Engineer: The target is a DUF488 domain-containing protein. Its site combines an aromatic patch, formed by a helix and a strand, with neighboring loops.

The target sequence is: MTQILEVFTGRIQDWREWHNSDVLFYDITLKSGDRVFAPSAELLYPYKQGLINSREYGEIYYRLLRQRYRKDPEPFEWLIRQRRIALTCYCGHGKFCHRHLLKRPLRKLCEKEGILFIDRGEPQWQSPLVDPENRERRSGR

The starting minibinder is: NSEDKIQELIDKIKNANDDDEEIKMKEIYKEMLNYFLNLKRKGKLTPEDMEIFLLLRRMFPAKRKEFDKALKKLQQ

How do they meet?

Analyst: The binder's first and third helices gather around target W15, while its second helix and the loop after the third meet the target's K31 to D34 loop. All structures and binding effects here are computed, and would take experiments to confirm.

Engineer: What does A62→G do in that binder loop?

Analyst: It is predicted to strengthen binding greatly and becomes the running best. Binder A62 rests against target S32 and makes a backbone hydrogen bond with it. G62 keeps that bond and also bonds to the backbone of target G33. Glycine's flexibility and lack of a side chain probably let the backbones fit more closely.

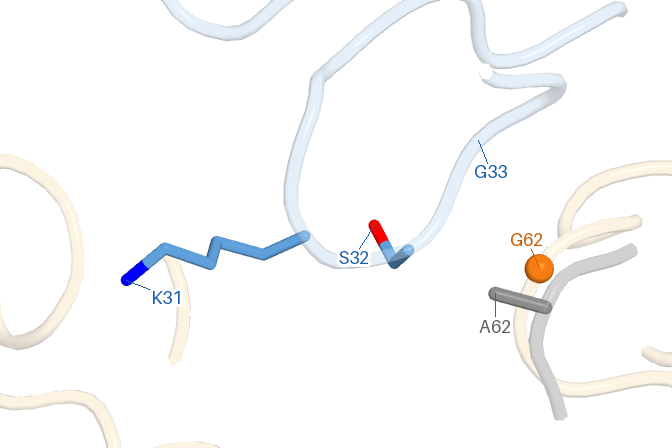
A62→G beside target K31, S32 and G33, with the old side chain gray, the new one orange and target residues blue. The close-ups each come from a single predicted structure, whose polar contacts are dashed; the text goes by what most predictions agree on, which may be fewer bonds.

Engineer: And Q7→M, in the first helix?

Analyst: Predicted affinity falls sharply. Binder Q7 hydrogen-bonds to target W15 and the Q13 backbone, and leans on R16. Methionine is poorly suited to such bonds, but the variant has no reliable modelled placement, so its contacts are unknown.

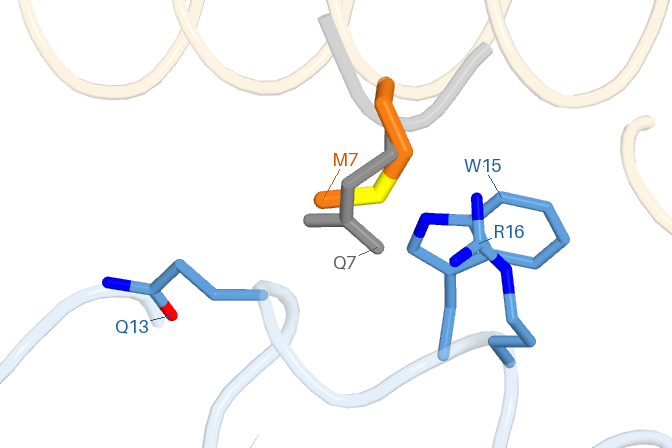
Q7→M with target Q13, W15 and R16.

Engineer: What about N1→W/E3→W/G62→Q?

Analyst: This variant is predicted to bind far worse, again with an uncertain placement. Binder N1 has no lasting contact to lose, but E3, in the first helix, touches target W15, forms a salt bridge with R16 and hydrogen-bonds to H19. Disturbing those or binder G62's backbone bonds could be responsible.

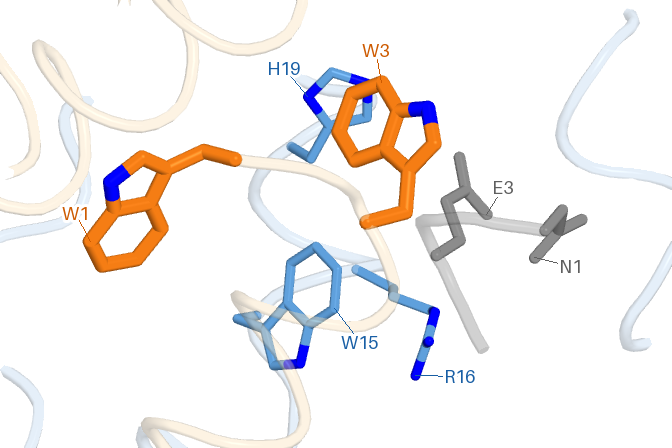
N1→W/E3→W with target W15, R16 and H19.

Engineer: How does L55→F/K63→F fare, in the third helix and following loop?

Analyst: Predicted binding is much stronger, and both substitutions join G62 in the running best. Binder L55 contacts target W15 and H19, whereas F55 also reaches W18 and F25. Binder position 63 touches target S32 either way, and binder M59 gains contact with target I12. A ring filling the aromatic patch is a plausible explanation, though F63 may contribute.

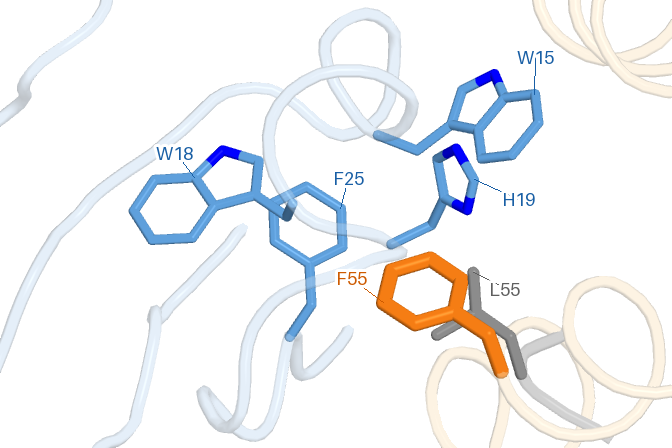
L55→F with target W15, W18, H19 and F25.

Engineer: What happens with E3→R/Y29→N/R58→P, one in each helix?

Analyst: They are predicted to weaken binding severely. Binder R3 cannot keep the salt bridge with target R16, and N29 loses the tyrosine's hydrogen bonds to target S32 and Y90. Binder P58 touches target L24 and Y26, but proline may distort its helix. The whole binder shifts, and no substitution can be blamed alone.

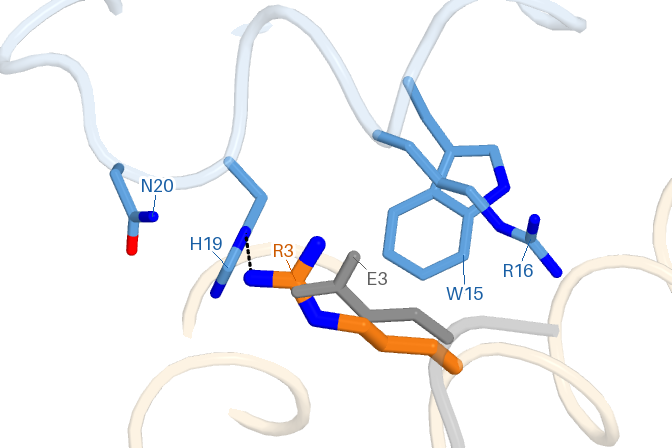
E3→R with target W15, R16, H19 and N20.

Engineer: And F55→N by itself?

Analyst: Predicted affinity falls. Binder N55 hydrogen-bonds to the backbone of target H19 but gives up the ring's packing across the aromatic patch. A polar bond apparently cannot replace that broad nonpolar contact.

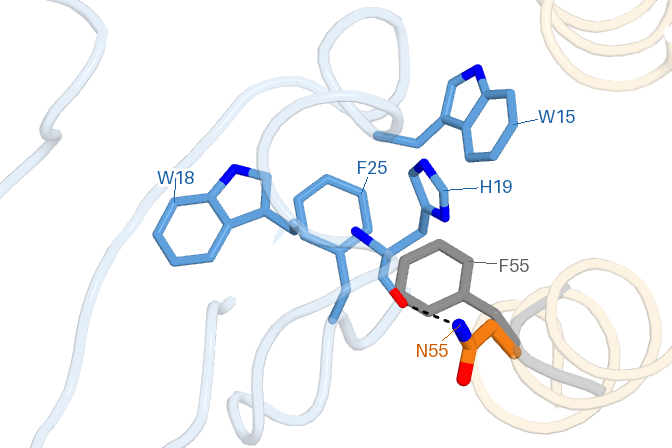
F55→N with target W15, W18, H19 and F25.

Engineer: What about E3→G/D20→R/F55→V?

Analyst: Predicted binding is far weaker. Binder G3 only grazes target W15 and R16, and V55 reaches just H19 of the target's patch. Binder R20, in the loop after the first helix, settles against target Y45. The shortened side chains at 3 and 55 seem the likelier causes.

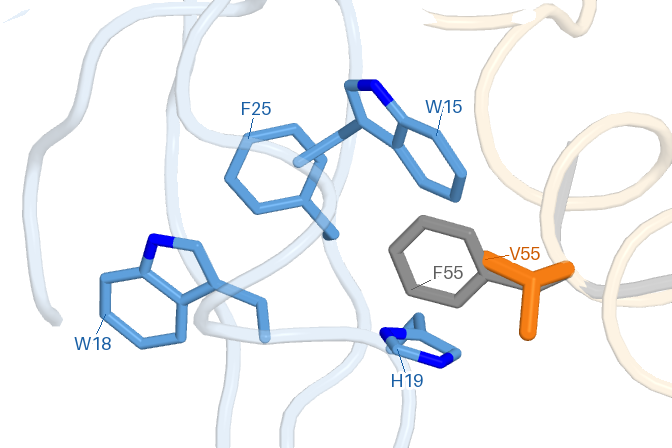
F55→V with target W15, W18, H19 and F25.

Engineer: How does D20→W compare?

Analyst: Predicted affinity is about the same, so it is not carried forward. Binder D20 only brushes target Y45 and K48, while W20 lies against K48. Extra bulk here seems to offer little.

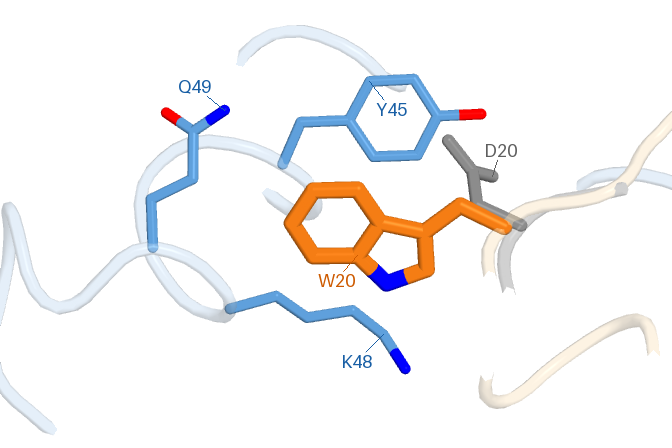
D20→W with target Y45, K48 and Q49.

Engineer: And E3→H/G62→R/F63→N?

Analyst: That variant is predicted to bind much worse. Binder H3 loses the salt bridge to target R16, and N63 loses contact with target S32. Binder R62 hydrogen-bonds to the target backbone at L30, K31 and G33, but the backbone pairing with S32 disappears. It also brings positive charge near target R35, so repulsion may add to the losses.

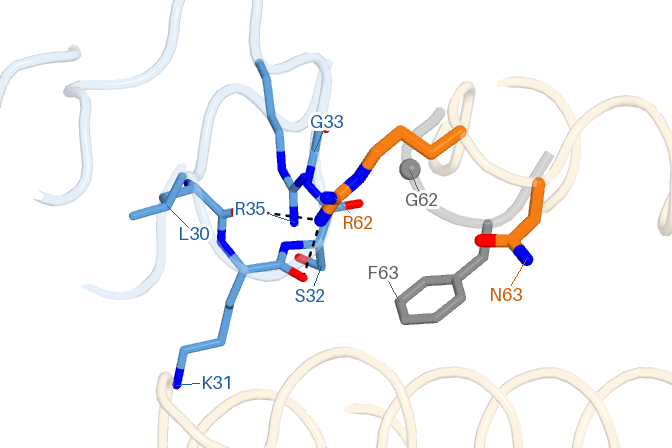
G62→R/F63→N with target L30, K31, S32, G33 and R35.

Engineer: What comes of E3→L/K14→D/M59→L?

Analyst: Predicted binding hardly changes. Binder L3 still lies against target W15 and H19, with a backbone hydrogen bond to R16, suggesting the salt bridge is dispensable. Binder D14, in the first helix, adds a hydrogen bond to target Q13. In the third helix, L59 trades target I12 and W15 for Y26 and D27, keeping F25 and the backbone bond to D27. Gains and losses may cancel.

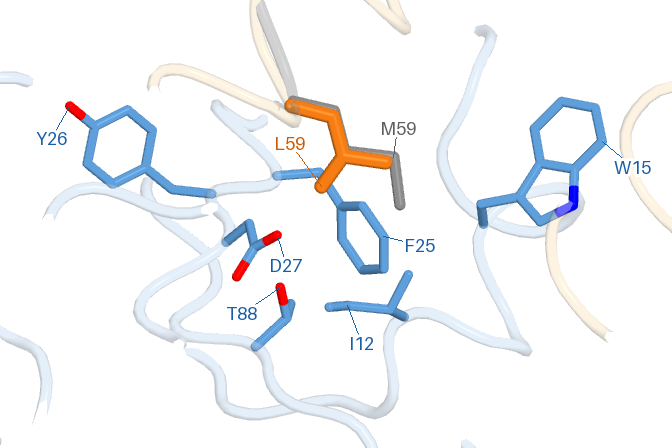
M59→L with target I12, W15, F25, Y26, D27 and T88.

Engineer: What about I10→V, in the first helix?

Analyst: It is predicted to bind about as well. Both side chains nestle against target I12, Q13 and W15, so a smaller branched hydrophobic residue appears sufficient.

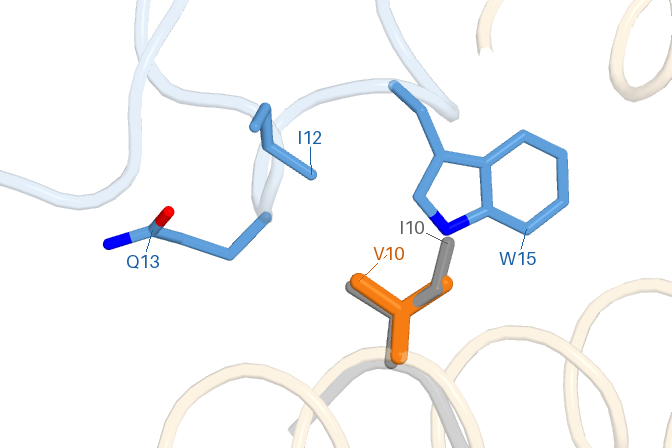
I10→V with target I12, Q13 and W15.

Engineer: And R58→N?

Analyst: Predicted affinity holds steady. Either residue merely skims target L24, F25 and Y26, which may explain why losing the charge matters little.

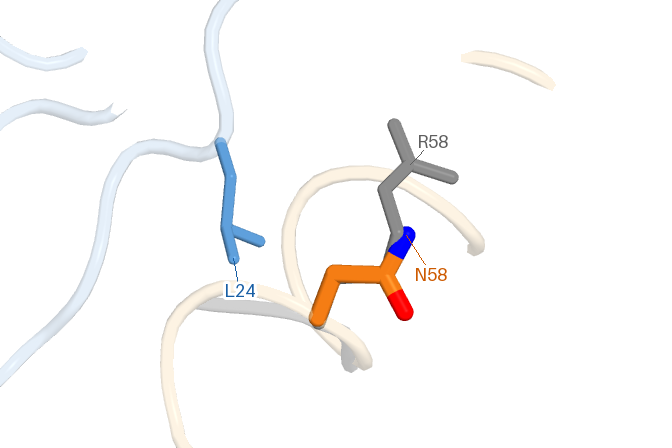
R58→N with target L24.

Engineer: What does E22→D do in the second helix?

Analyst: It leaves predicted binding essentially unchanged. Binder D22 keeps the contact with target K31 and adds a salt bridge to it. The contacts alone do not explain why that brings no gain.

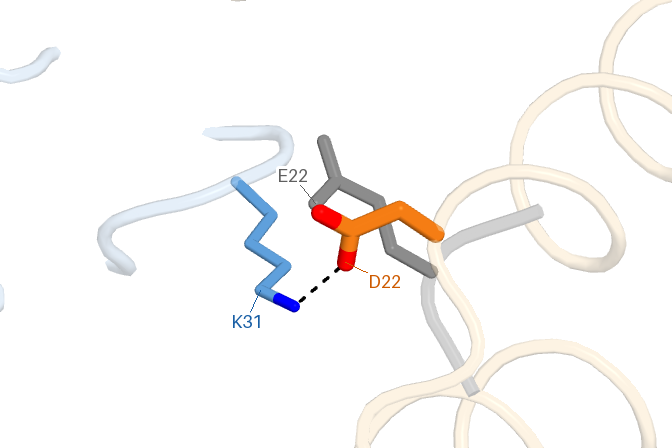
E22→D with target K31.

Engineer: And D11→H/E22→Y?

Analyst: Predicted affinity stays level. Binder H11, in the first helix, loses a faint contact with target Q13, while Y22 rests on target K31 as glutamate does. Position 22 does not appear to need a negative charge.

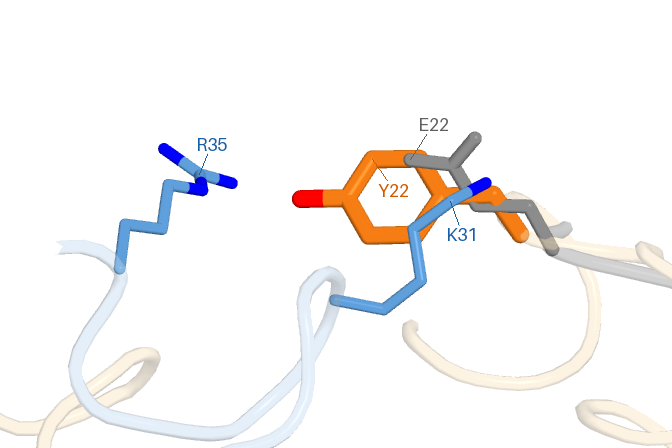
E22→Y with target K31 and R35.

Engineer: How about M25→V/F55→D?

Analyst: The pair is predicted to weaken binding greatly. Binder V25, in the second helix, still touches target K31. Binder D55 hydrogen-bonds to target H19 and the N20 backbone but abandons W15, W18 and F25. A small charged group probably suits this patch poorly, consistent with F55→N, although V25 may share the cost.

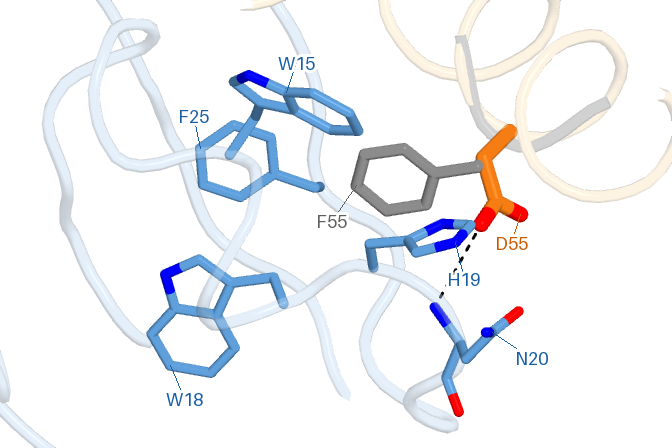
F55→D with target W15, W18, H19, N20 and F25.

Engineer: What happens with Q7→S?

Analyst: Predicted binding is much the same. Binder S7 keeps the hydrogen bond to target W15 while losing glutamine's contacts with Q13 and R16. Set beside Q7→M, this suggests that a polar partner for target W15 matters more than side-chain length.

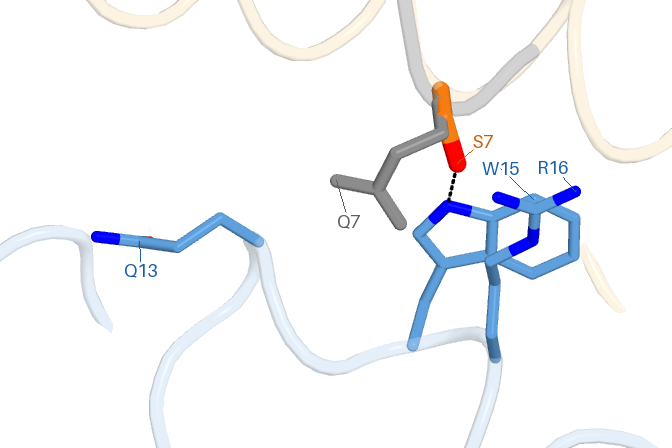
Q7→S with target Q13, W15 and R16.

Engineer: And I13→S/E21→N/Y29→F?

Analyst: Predicted affinity rises, and all three enter the running best. Binder S13, in the first helix, keeps contact with target Y90 and adds a hydrogen bond to it. Binder F29 stays against target S32 but lacks the hydroxyl that bonds to S32 and Y90, while loop residue N21 just reaches target K31. Serine may take over as the partner for target Y90, but its share is not isolated.

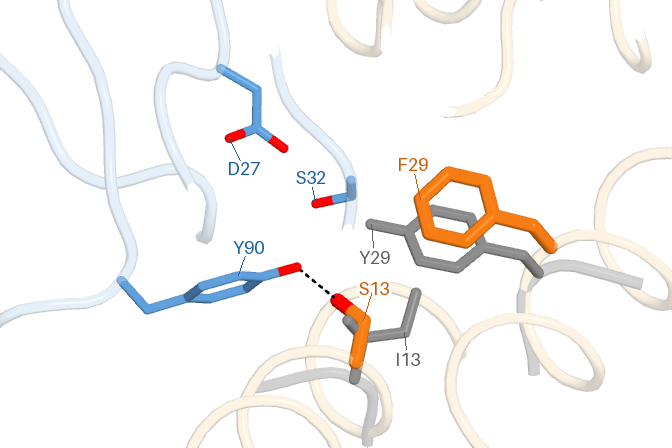
I13→S/Y29→F with target D27, S32 and Y90.

Engineer: What about P61→Y, in the loop after the third helix?

Analyst: The variant is predicted to bind similarly, so proline stays. Binder Y61 keeps contact with target Y26 and D34 but loses G33. Either ring seems acceptable there.

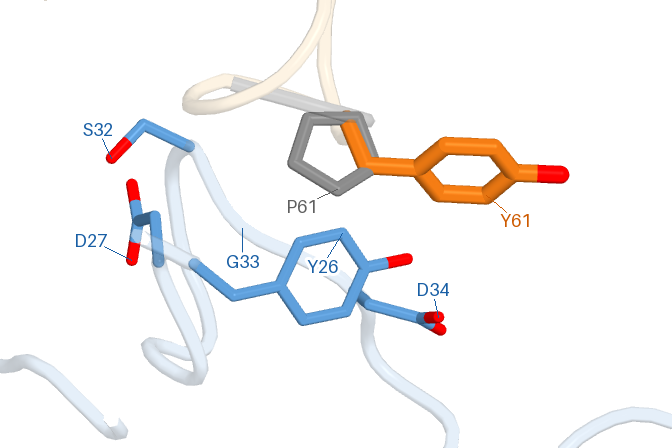
P61→Y with target Y26, D27, S32, G33 and D34.

Engineer: How does D20→P/I52→L fare?

Analyst: Predicted affinity falls steeply. In the current running best, binder D20 forms a salt bridge with target K31 and a hydrogen bond with Y45, whereas P20 makes no stable contact. In the third helix, L52 touches target H19 instead of W15, and the binder sits differently. Either a constrained loop or altered packing could be responsible.

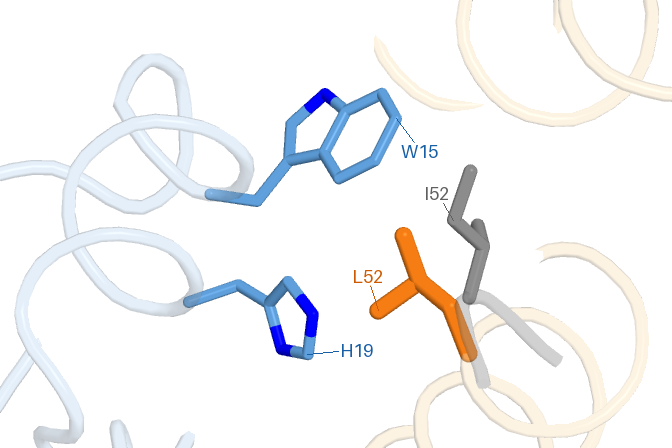
I52→L with target W15 and H19.

Engineer: Which design comes out best overall?

Analyst: The one carrying I13→S/E21→N/Y29→F/L55→F/A62→G/K63→F, which is predicted to bind far better than the start, with a confidently modelled interface.

Its sequence is: NSEDKIQELIDKSKNANDDDNEIKMKEIFKEMLNYFLNLKRKGKLTPEDMEIFLFLRRMFPGFRKEFDKALKKLQQ

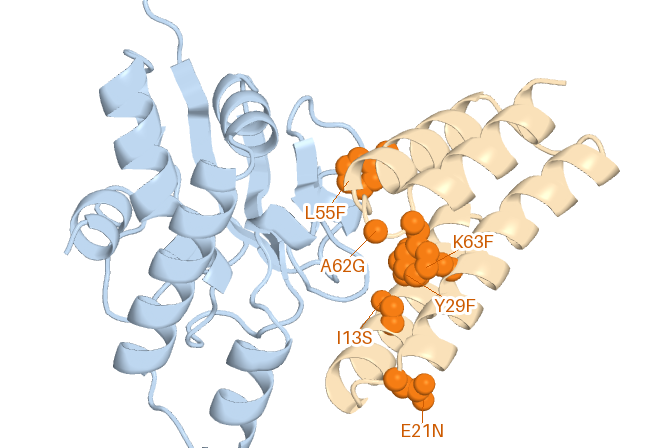
The final complex, with the target pale blue, the binder pale orange and side chains that differ from the start as orange spheres.

Engineer: So what does this target want from a binder?

Analyst: The predictions favor a hydrophobic surface around target W15, supplied by binder I6, I10, I52 and M59, with an aromatic ring at 55 spanning the patch. They favor a hydrogen-bonding side chain at binder position 7, and glycine at 62 for backbone pairing with target S32 and G33. Binder S13, facing target Y90, is favored in combination with N21 and F29. Binder positions 22, 58 and 61 tolerate the substitutions seen outside the proline-containing combination.

The predictions argue against small polar or charged residues at binder position 55 and methionine at 7. With less certainty, because those substitutions come in groups, they also disfavor long side chains at 62 and proline at 20 or 58.